Reshaping a nanobody against SdhE

The target is SdhE, an FAD assembly factor from Hyphomicrobium. Its site combines helices and loops, with exposed leucines lying among charged and polar residues.

Target sequence: MSDELEVRRRRALWRAGHRGTKELDILVGRFADARLAGMSLDDLEGFERFLKATEPEIQHWLLGPEGGAAGTEFADVVDEIRRFHGLA

Starting nanobody: QVQLQESGGGLVQAGGSLRLSCAASGSDSHFILMGWYRQAPGKEREFVATITIFGAPNYADSVKGRFTISRDNAKNTVYLQMNSLKPEDTAVYYCAVKDLLELPSGGNNFYWGQGTQVTVSS

This is the structural model for those sequences.
Amino acid sequence: MSDELEVRRRRALWRAGHRGTKELDILVGRFADARLAGMSLDDLEGFERFLKATEPEIQHWLLGPEGGAAGTEFADVVDEIRRFHGLA
Amino acid sequence: QVQLQESGGGLVQAGGSLRLSCAASGSDSHFILMGWYRQAPGKEREFVATITIFGAPNYADSVKGRFTISRDNAKNTVYLQMNSLKPEDTAVYYCAVKDLLELPSGGNNFYWGQGTQVTVSS
Repeated sequence: MSDELEVRRRRALWRAGHRGTKELDILVGRFADARLAGMSLDDLEGFERFLKATEPEIQHWLLGPEGGAAGTEFADVVDEIRRFHGLA
Repeated sequence: QVQLQESGGGLVQAGGSLRLSCAASGSDSHFILMGWYRQAPGKEREFVATITIFGAPNYADSVKGRFTISRDNAKNTVYLQMNSLKPEDTAVYYCAVKDLLELPSGGNNFYWGQGTQVTVSS
């Protein structure tokens, strides 16, 4: 249980920091650096699903005209990332 | 170090227009967010508008439809076109920028300009 959780956190951290653009590497990666260790299993599972979204989707949610991911399961995590960086 | 220089403020009659500019400079700066806040006498500084590096604007409700924010990424300059000005818009307007590479974890840190006065007479 704890070994599996630690492996998942390390994987999520690596994925968060390796999005392939400078903006997303920093926005998602630094959020993960600060918050991943404190996530519950439920929060981690939600974050893992968020990390599977495409780079254009994440860029749109974080930096695009709509300013968020309203109407998706990712609305809360996107709002947290945006607040963490002062984008909201 | 980020340096900000606002310009374009002044005195204008109600219903008039002004265009504010703010040029940002600094080595290796990547301004993910640029914007404007304002502070009227006796009040706290309040949000006016921001725009992301990809051009996504956000406005305070009190200025929507009257103000337009834009930016020129090649010049690291943000603009605020203020139309249909009201006496309530009278304030010192502060340029605010957020540098991607200097984002602290969990912070709402902006670099701030010195401010430019906008006065709207009735």

Numbering is sequential along each chain and follows no antibody scheme. Every substitution is in the nanobody. All structures and outcomes here are computed predictions that no measurement has verified.

What happens if we change alanine 56 to glycine in CDR2 and proline 104 to glycine in CDR3? Ala56 rests against the target's Gly64 and Pro65, while Pro104 has no lasting contact. Predicted affinity increases, and this mutant becomes the working design. The backbones of Gly56 and Gly104 form hydrogen bonds with target Leu63 and His85, respectively. Binder Pro57 also gains contact with target Pro65, and binder Leu103 with target Leu27. Added flexibility may let the loops settle closer.

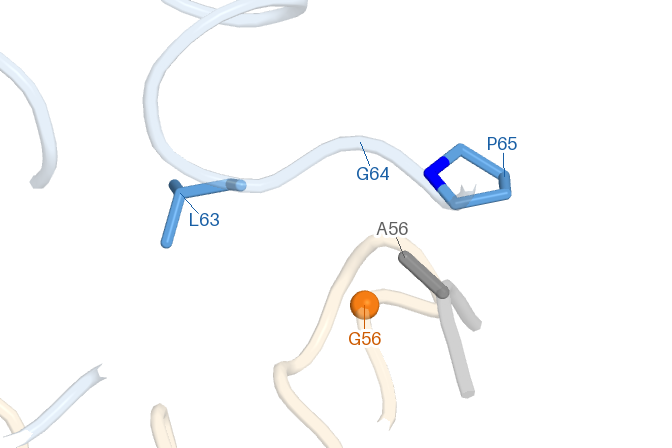
Alanine 56 to glycine beside target Leu63, Gly64 and Pro65, with the old side chain gray, the new orange and the target blue. Dashes in these pictures mark polar contacts in a single prediction; the text counts only contacts that most of the models share.

How about glycine 55 to alanine with leucine 103 to glycine? Gly55 grazes the target from Leu63 to Pro65. Leu103 lies against target Ile26, Leu27 and His85, its backbone hydrogen-bonded to Arg30. Predicted affinity falls sharply, and the nanobody cannot be placed reliably. Stripping a large hydrophobic side chain from the helices is a plausible cause.

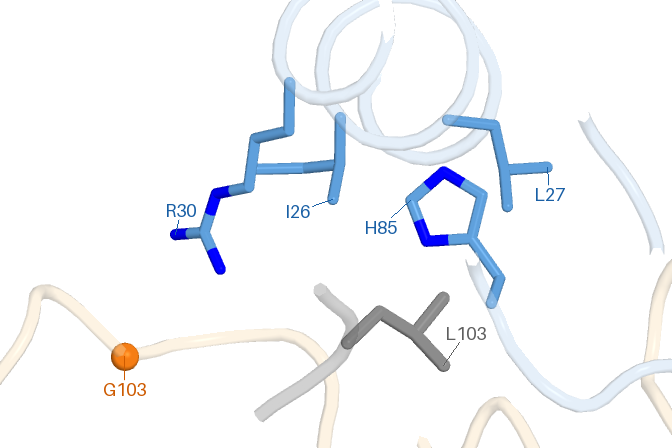
Leucine 103 to glycine, overlaid on the earlier pose, with target Ile26, Leu27, Arg30 and His85.

What of proline 57 to threonine with serine 105 to proline? Pro57 sits against target Pro65, and Ser105 has no steady partner. The mutant outperforms the working design in silico and replaces it. Thr57 only brushes target Pro65, but Pro105 meets target Phe84. Its ring may both cover that aromatic surface and steady CDR3.

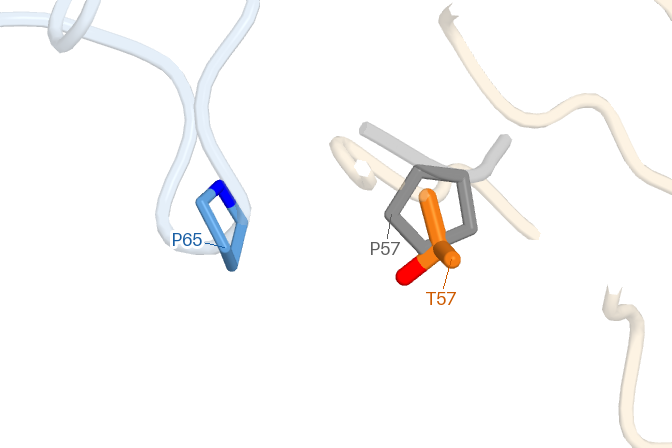
Proline 57 to threonine beside target Pro65.

What follows from leucine 33 to threonine in CDR1, with threonine 52 to isoleucine? Leu33 contacts target Leu87, while Thr52 touches target Leu63 and hydrogen-bonds to its backbone. The pair is predicted to be very damaging. Ile52 reaches both target leucines but has no hydroxyl for that bond, and Thr33 scarcely meets Leu87. Binder Gly56 loses its hydrogen bond too, and binder Ile32 and Phe54 leave target Glu23, suggesting a wider disturbance.

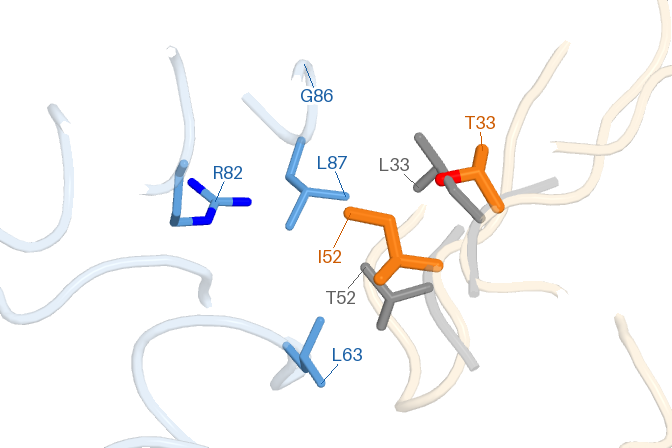
Threonine 52 to isoleucine and leucine 33 to threonine, with target Leu63 and Leu87.

And phenylalanine 54 to alanine with leucine 103 to phenylalanine? Phe54 covers target Glu23, Gln59 and Leu63, and Leu103 covers target Ile26, Leu27 and His85. Predicted affinity decreases greatly. Ala54 keeps only Leu63, which binder Ile32 lets go, and Phe103 trades target Ile26 for Leu87. The ring at 103 may fit the helices poorly, though this pair cannot isolate it.

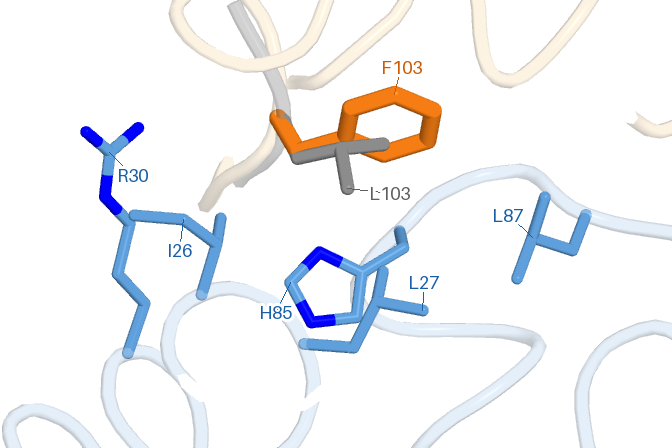
Leucine 103 to phenylalanine among target Ile26, Leu27, His85 and Leu87.

How does leucine 33 to arginine fare with glycine 104 to alanine? Leu33 touches target Leu87, and the Gly104 backbone bonds to target His85. This mutant badly underperforms in silico, with no dependable pose. A long, charged side chain probably suits the hydrophobic Leu87 poorly.

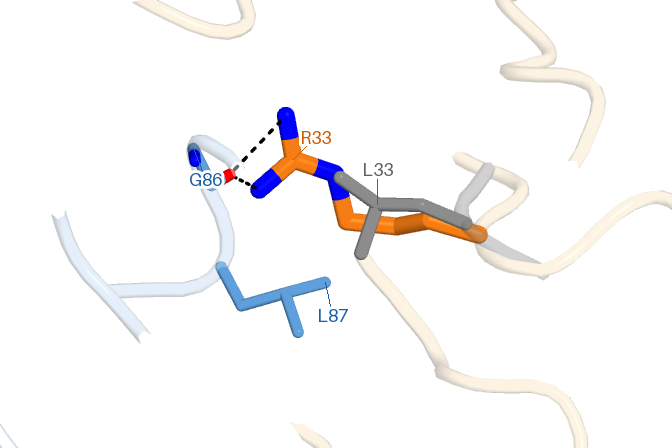
Leucine 33 to arginine near target Gly86 and Leu87.

What if we change glycine 104 to tyrosine and proline 105 to alanine? The old residues engage target His85 and Phe84, respectively. Predicted affinity falls. Tyr104 finds target Ile26, but both former contacts go. Binder Leu103 leaves target Ile26 and Leu27, and binder Leu101 loses its backbone bond to target Arg30, so CDR3 seems to sit differently.

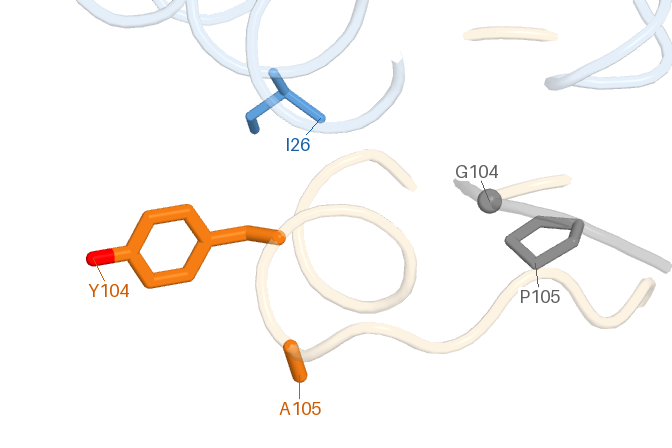
Glycine 104 to tyrosine and proline 105 to alanine near target Ile26, with the old binder overlaid on the new pose.

Where does threonine 52 to arginine with leucine 100 to phenylalanine lead? Thr52 bonds to target Leu63, and Leu100 nestles against target Lys22, Glu23 and Ile26. Predicted affinity decreases steeply, and no convincing arrangement emerges. Both replacements are larger, so either could crowd the interface.

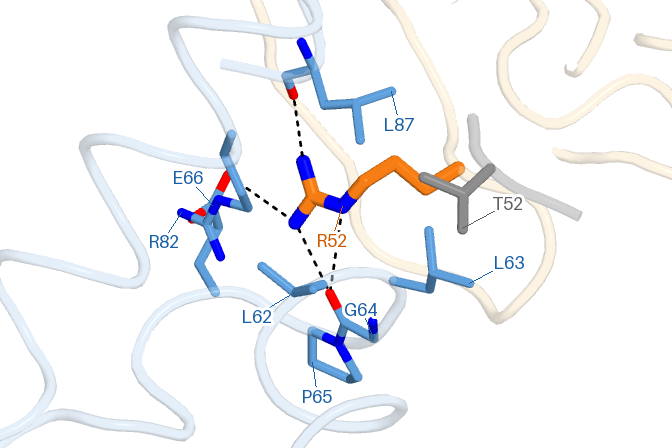
Threonine 52 to arginine, with target Leu62 through Glu66, Arg82 and Leu87.

What would you expect of leucine 33 to tyrosine with threonine 52 to serine? Their target partners are Leu87 and Leu63, respectively. The combination is predicted to be severely damaging. Yet Ser52 keeps the hydrogen bond and the packing, and Tyr33 touches both leucines. The contacts do not explain this result.

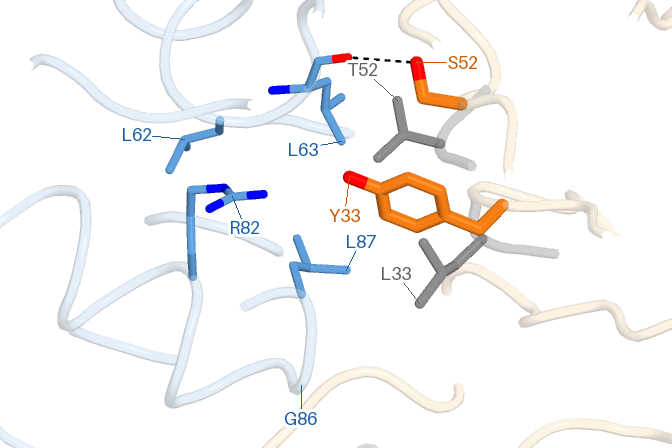
Leucine 33 to tyrosine and threonine 52 to serine, with target Leu63 and Leu87.

How about leucine 103 to isoleucine with glycine 104 to alanine? Leu103 contacts target Ile26, Leu27, Arg30 and His85, and Gly104 bonds to that histidine. The pair is predicted to be tolerated, but brings no gain and is not kept. Ile103 retains Arg30 and His85, while Ala104 merely skims target Phe84. A branched aliphatic residue may suffice at 103, and the tolerance of Ala104 points to Arg33 as the earlier culprit.

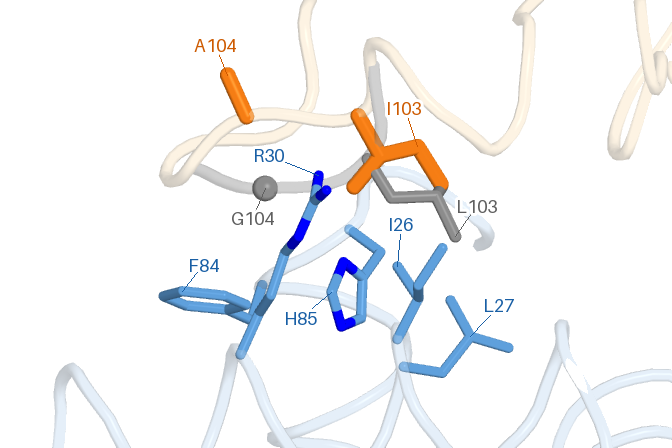
Leucine 103 to isoleucine and glycine 104 to alanine, with target Ile26, Leu27, Arg30, Phe84 and His85.

What comes of phenylalanine 54 to tyrosine with glycine 55 to serine? Phe54 meets target Glu23, Gln59 and Leu63, and Gly55 grazes target Leu63 through Pro65. Predicted affinity is essentially unchanged, and the working design stands. Tyr54 gives up Glu23, suggesting that this contact is dispensable, and Ser55 stays at the margin.

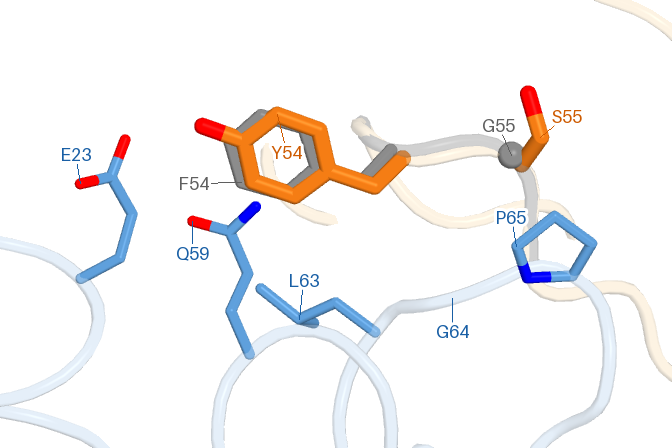
Phenylalanine 54 to tyrosine and glycine 55 to serine, with target Glu23, Gln59 and Leu63 through Pro65.

And phenylalanine 54 to glycine with phenylalanine 110 to tyrosine? Phe54 has those same partners, and Phe110 has no regular one. Predicted affinity holds about level, so neither is adopted. Gly54 only brushes target Leu63 through Pro65, as Tyr110 does target Gly86. The ring at 54 appears unnecessary, which casts suspicion on Phe103 in the earlier Ala54 mutant.

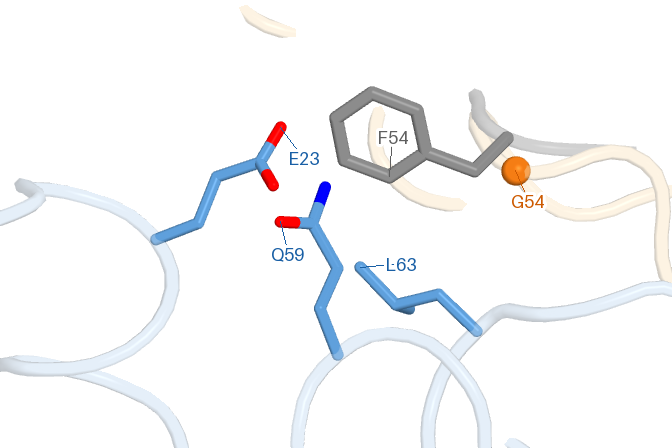
Phenylalanine 54 to glycine beside target Glu23, Gln59 and Leu63.

What about leucine 33 to tyrosine with leucine 101 to asparagine? Leu33 leans on target Leu87, and the Leu101 backbone bonds to target Arg30. In silico, the mutant underperforms by a wide margin. Both contacts survive and so offer no explanation, although Tyr33 is now common to two large losses.

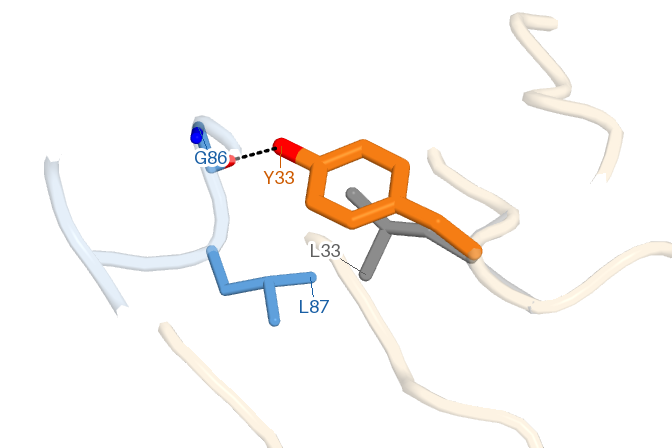
Leucine 33 to tyrosine near target Gly86 and Leu87.

What does isoleucine 32 to tyrosine do alongside glycine 55 to glutamate? Ile32 sits against target Glu23 and Leu63, while Gly55 lightly touches target Leu63 through Pro65. Predicted affinity falls a long way, leaving no trustworthy pose. Tyrosine may be too bulky, or glutamate unwelcome at a site containing target Glu23 and Glu66.

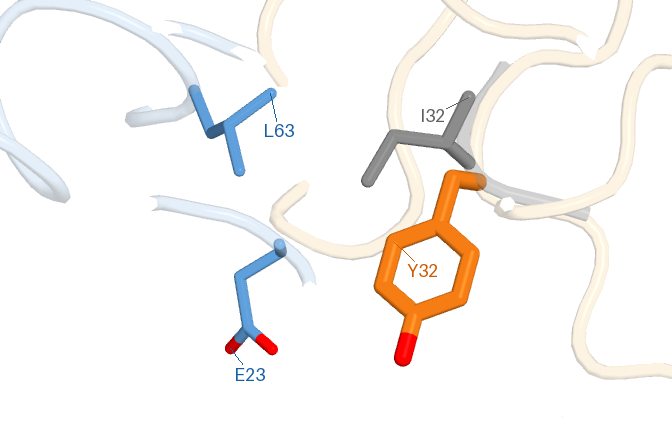
Isoleucine 32 to tyrosine beside target Glu23 and Leu63.

How does histidine 30 to serine fare with phenylalanine 54 to valine? His30 hydrogen-bonds to target Glu23, and Phe54 touches target Glu23, Gln59 and Leu63. The pair is predicted to be advantageous and enters the working design. Val54 keeps Gln59 and Leu63, Ser30 has no stable contact, and binder Lys98 loses a bond to the backbone of target His85. Compact valine may fit more comfortably, but the contacts alone do not account for the gain.

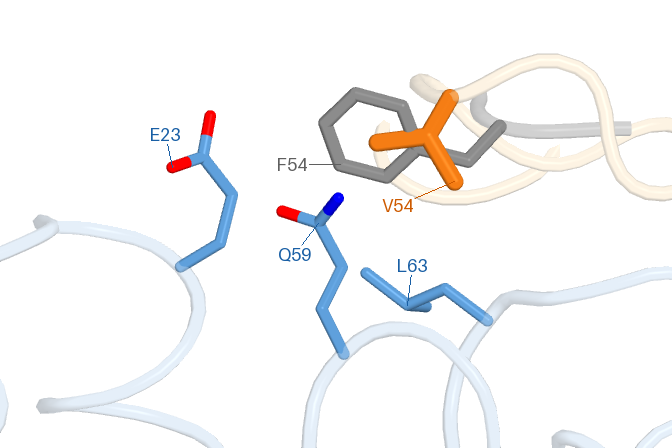
Phenylalanine 54 to valine beside target Glu23, Gln59 and Leu63.

What happens with glycine 56 to valine and asparagine 58 to tyrosine? By now Gly56 only grazes target Leu63 through Pro65, and Asn58 just reaches target Glu66. Predicted affinity decreases sharply, and the nanobody shifts. Tyr58 lies against target His60, Gly64 and Pro65, and Val56 brushes target Gln59. Target Leu63 loses its bond with binder Thr52 and its contact with binder Val54, while binder Leu33 moves from target Leu87 to Leu63. The added bulk probably levers CDR2 out of place.

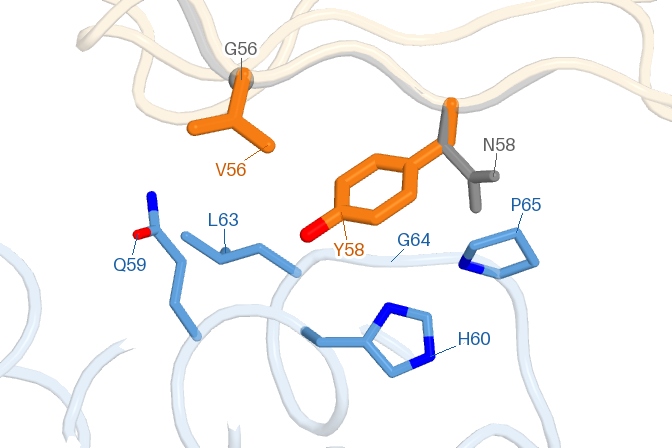
Asparagine 58 to tyrosine and glycine 56 to valine near target Gln59, His60 and Leu63 through Pro65, with the old binder overlaid on the new pose.

The best design therefore carries Ser30, Val54, Gly56, Thr57, Gly104 and Pro105. It far outperforms the starting nanobody in silico, and its interface is modelled with moderate confidence.

Final sequence: QVQLQESGGGLVQAGGSLRLSCAASGSDSSFILMGWYRQAPGKEREFVATITIVGGTNYADSVKGRFTISRDNAKNTVYLQMNSLKPEDTAVYYCAVKDLLELGPGGNNFYWGQGTQVTVSS

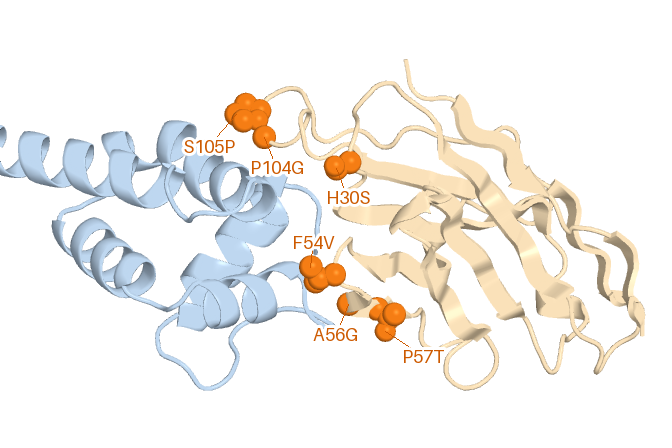
The whole final complex, with the target pale blue, the binder pale orange and side chains that differ from the start as orange spheres.

So what does this target want? The predictions favor aliphatic side chains of moderate size on its exposed leucines: binder Ile32 and Val54 on target Leu63, and binder Leu33 on target Leu87. They also favor threonine at binder position 52, bonded to the Leu63 backbone, and glycine at 56, next to a backbone bond between binder Thr57 and target Glu66.

Along the helices, they favor binder Leu100 against target Lys22, Glu23 and Ile26, leucine or isoleucine at 103 against target His85, and Pro105 on target Phe84, with the CDR3 backbone at 101 and 103 bonded to target Arg30.

Binder position 54 appears forgiving, whereas every mutant that replaces Leu33 is predicted to be very damaging. Because substitutions come in pairs, individual blame is uncertain, but the predictions favor keeping that leucine, avoiding glycine or phenylalanine at 103, and avoiding extra bulk at 32, 52, 56, 58 and 100.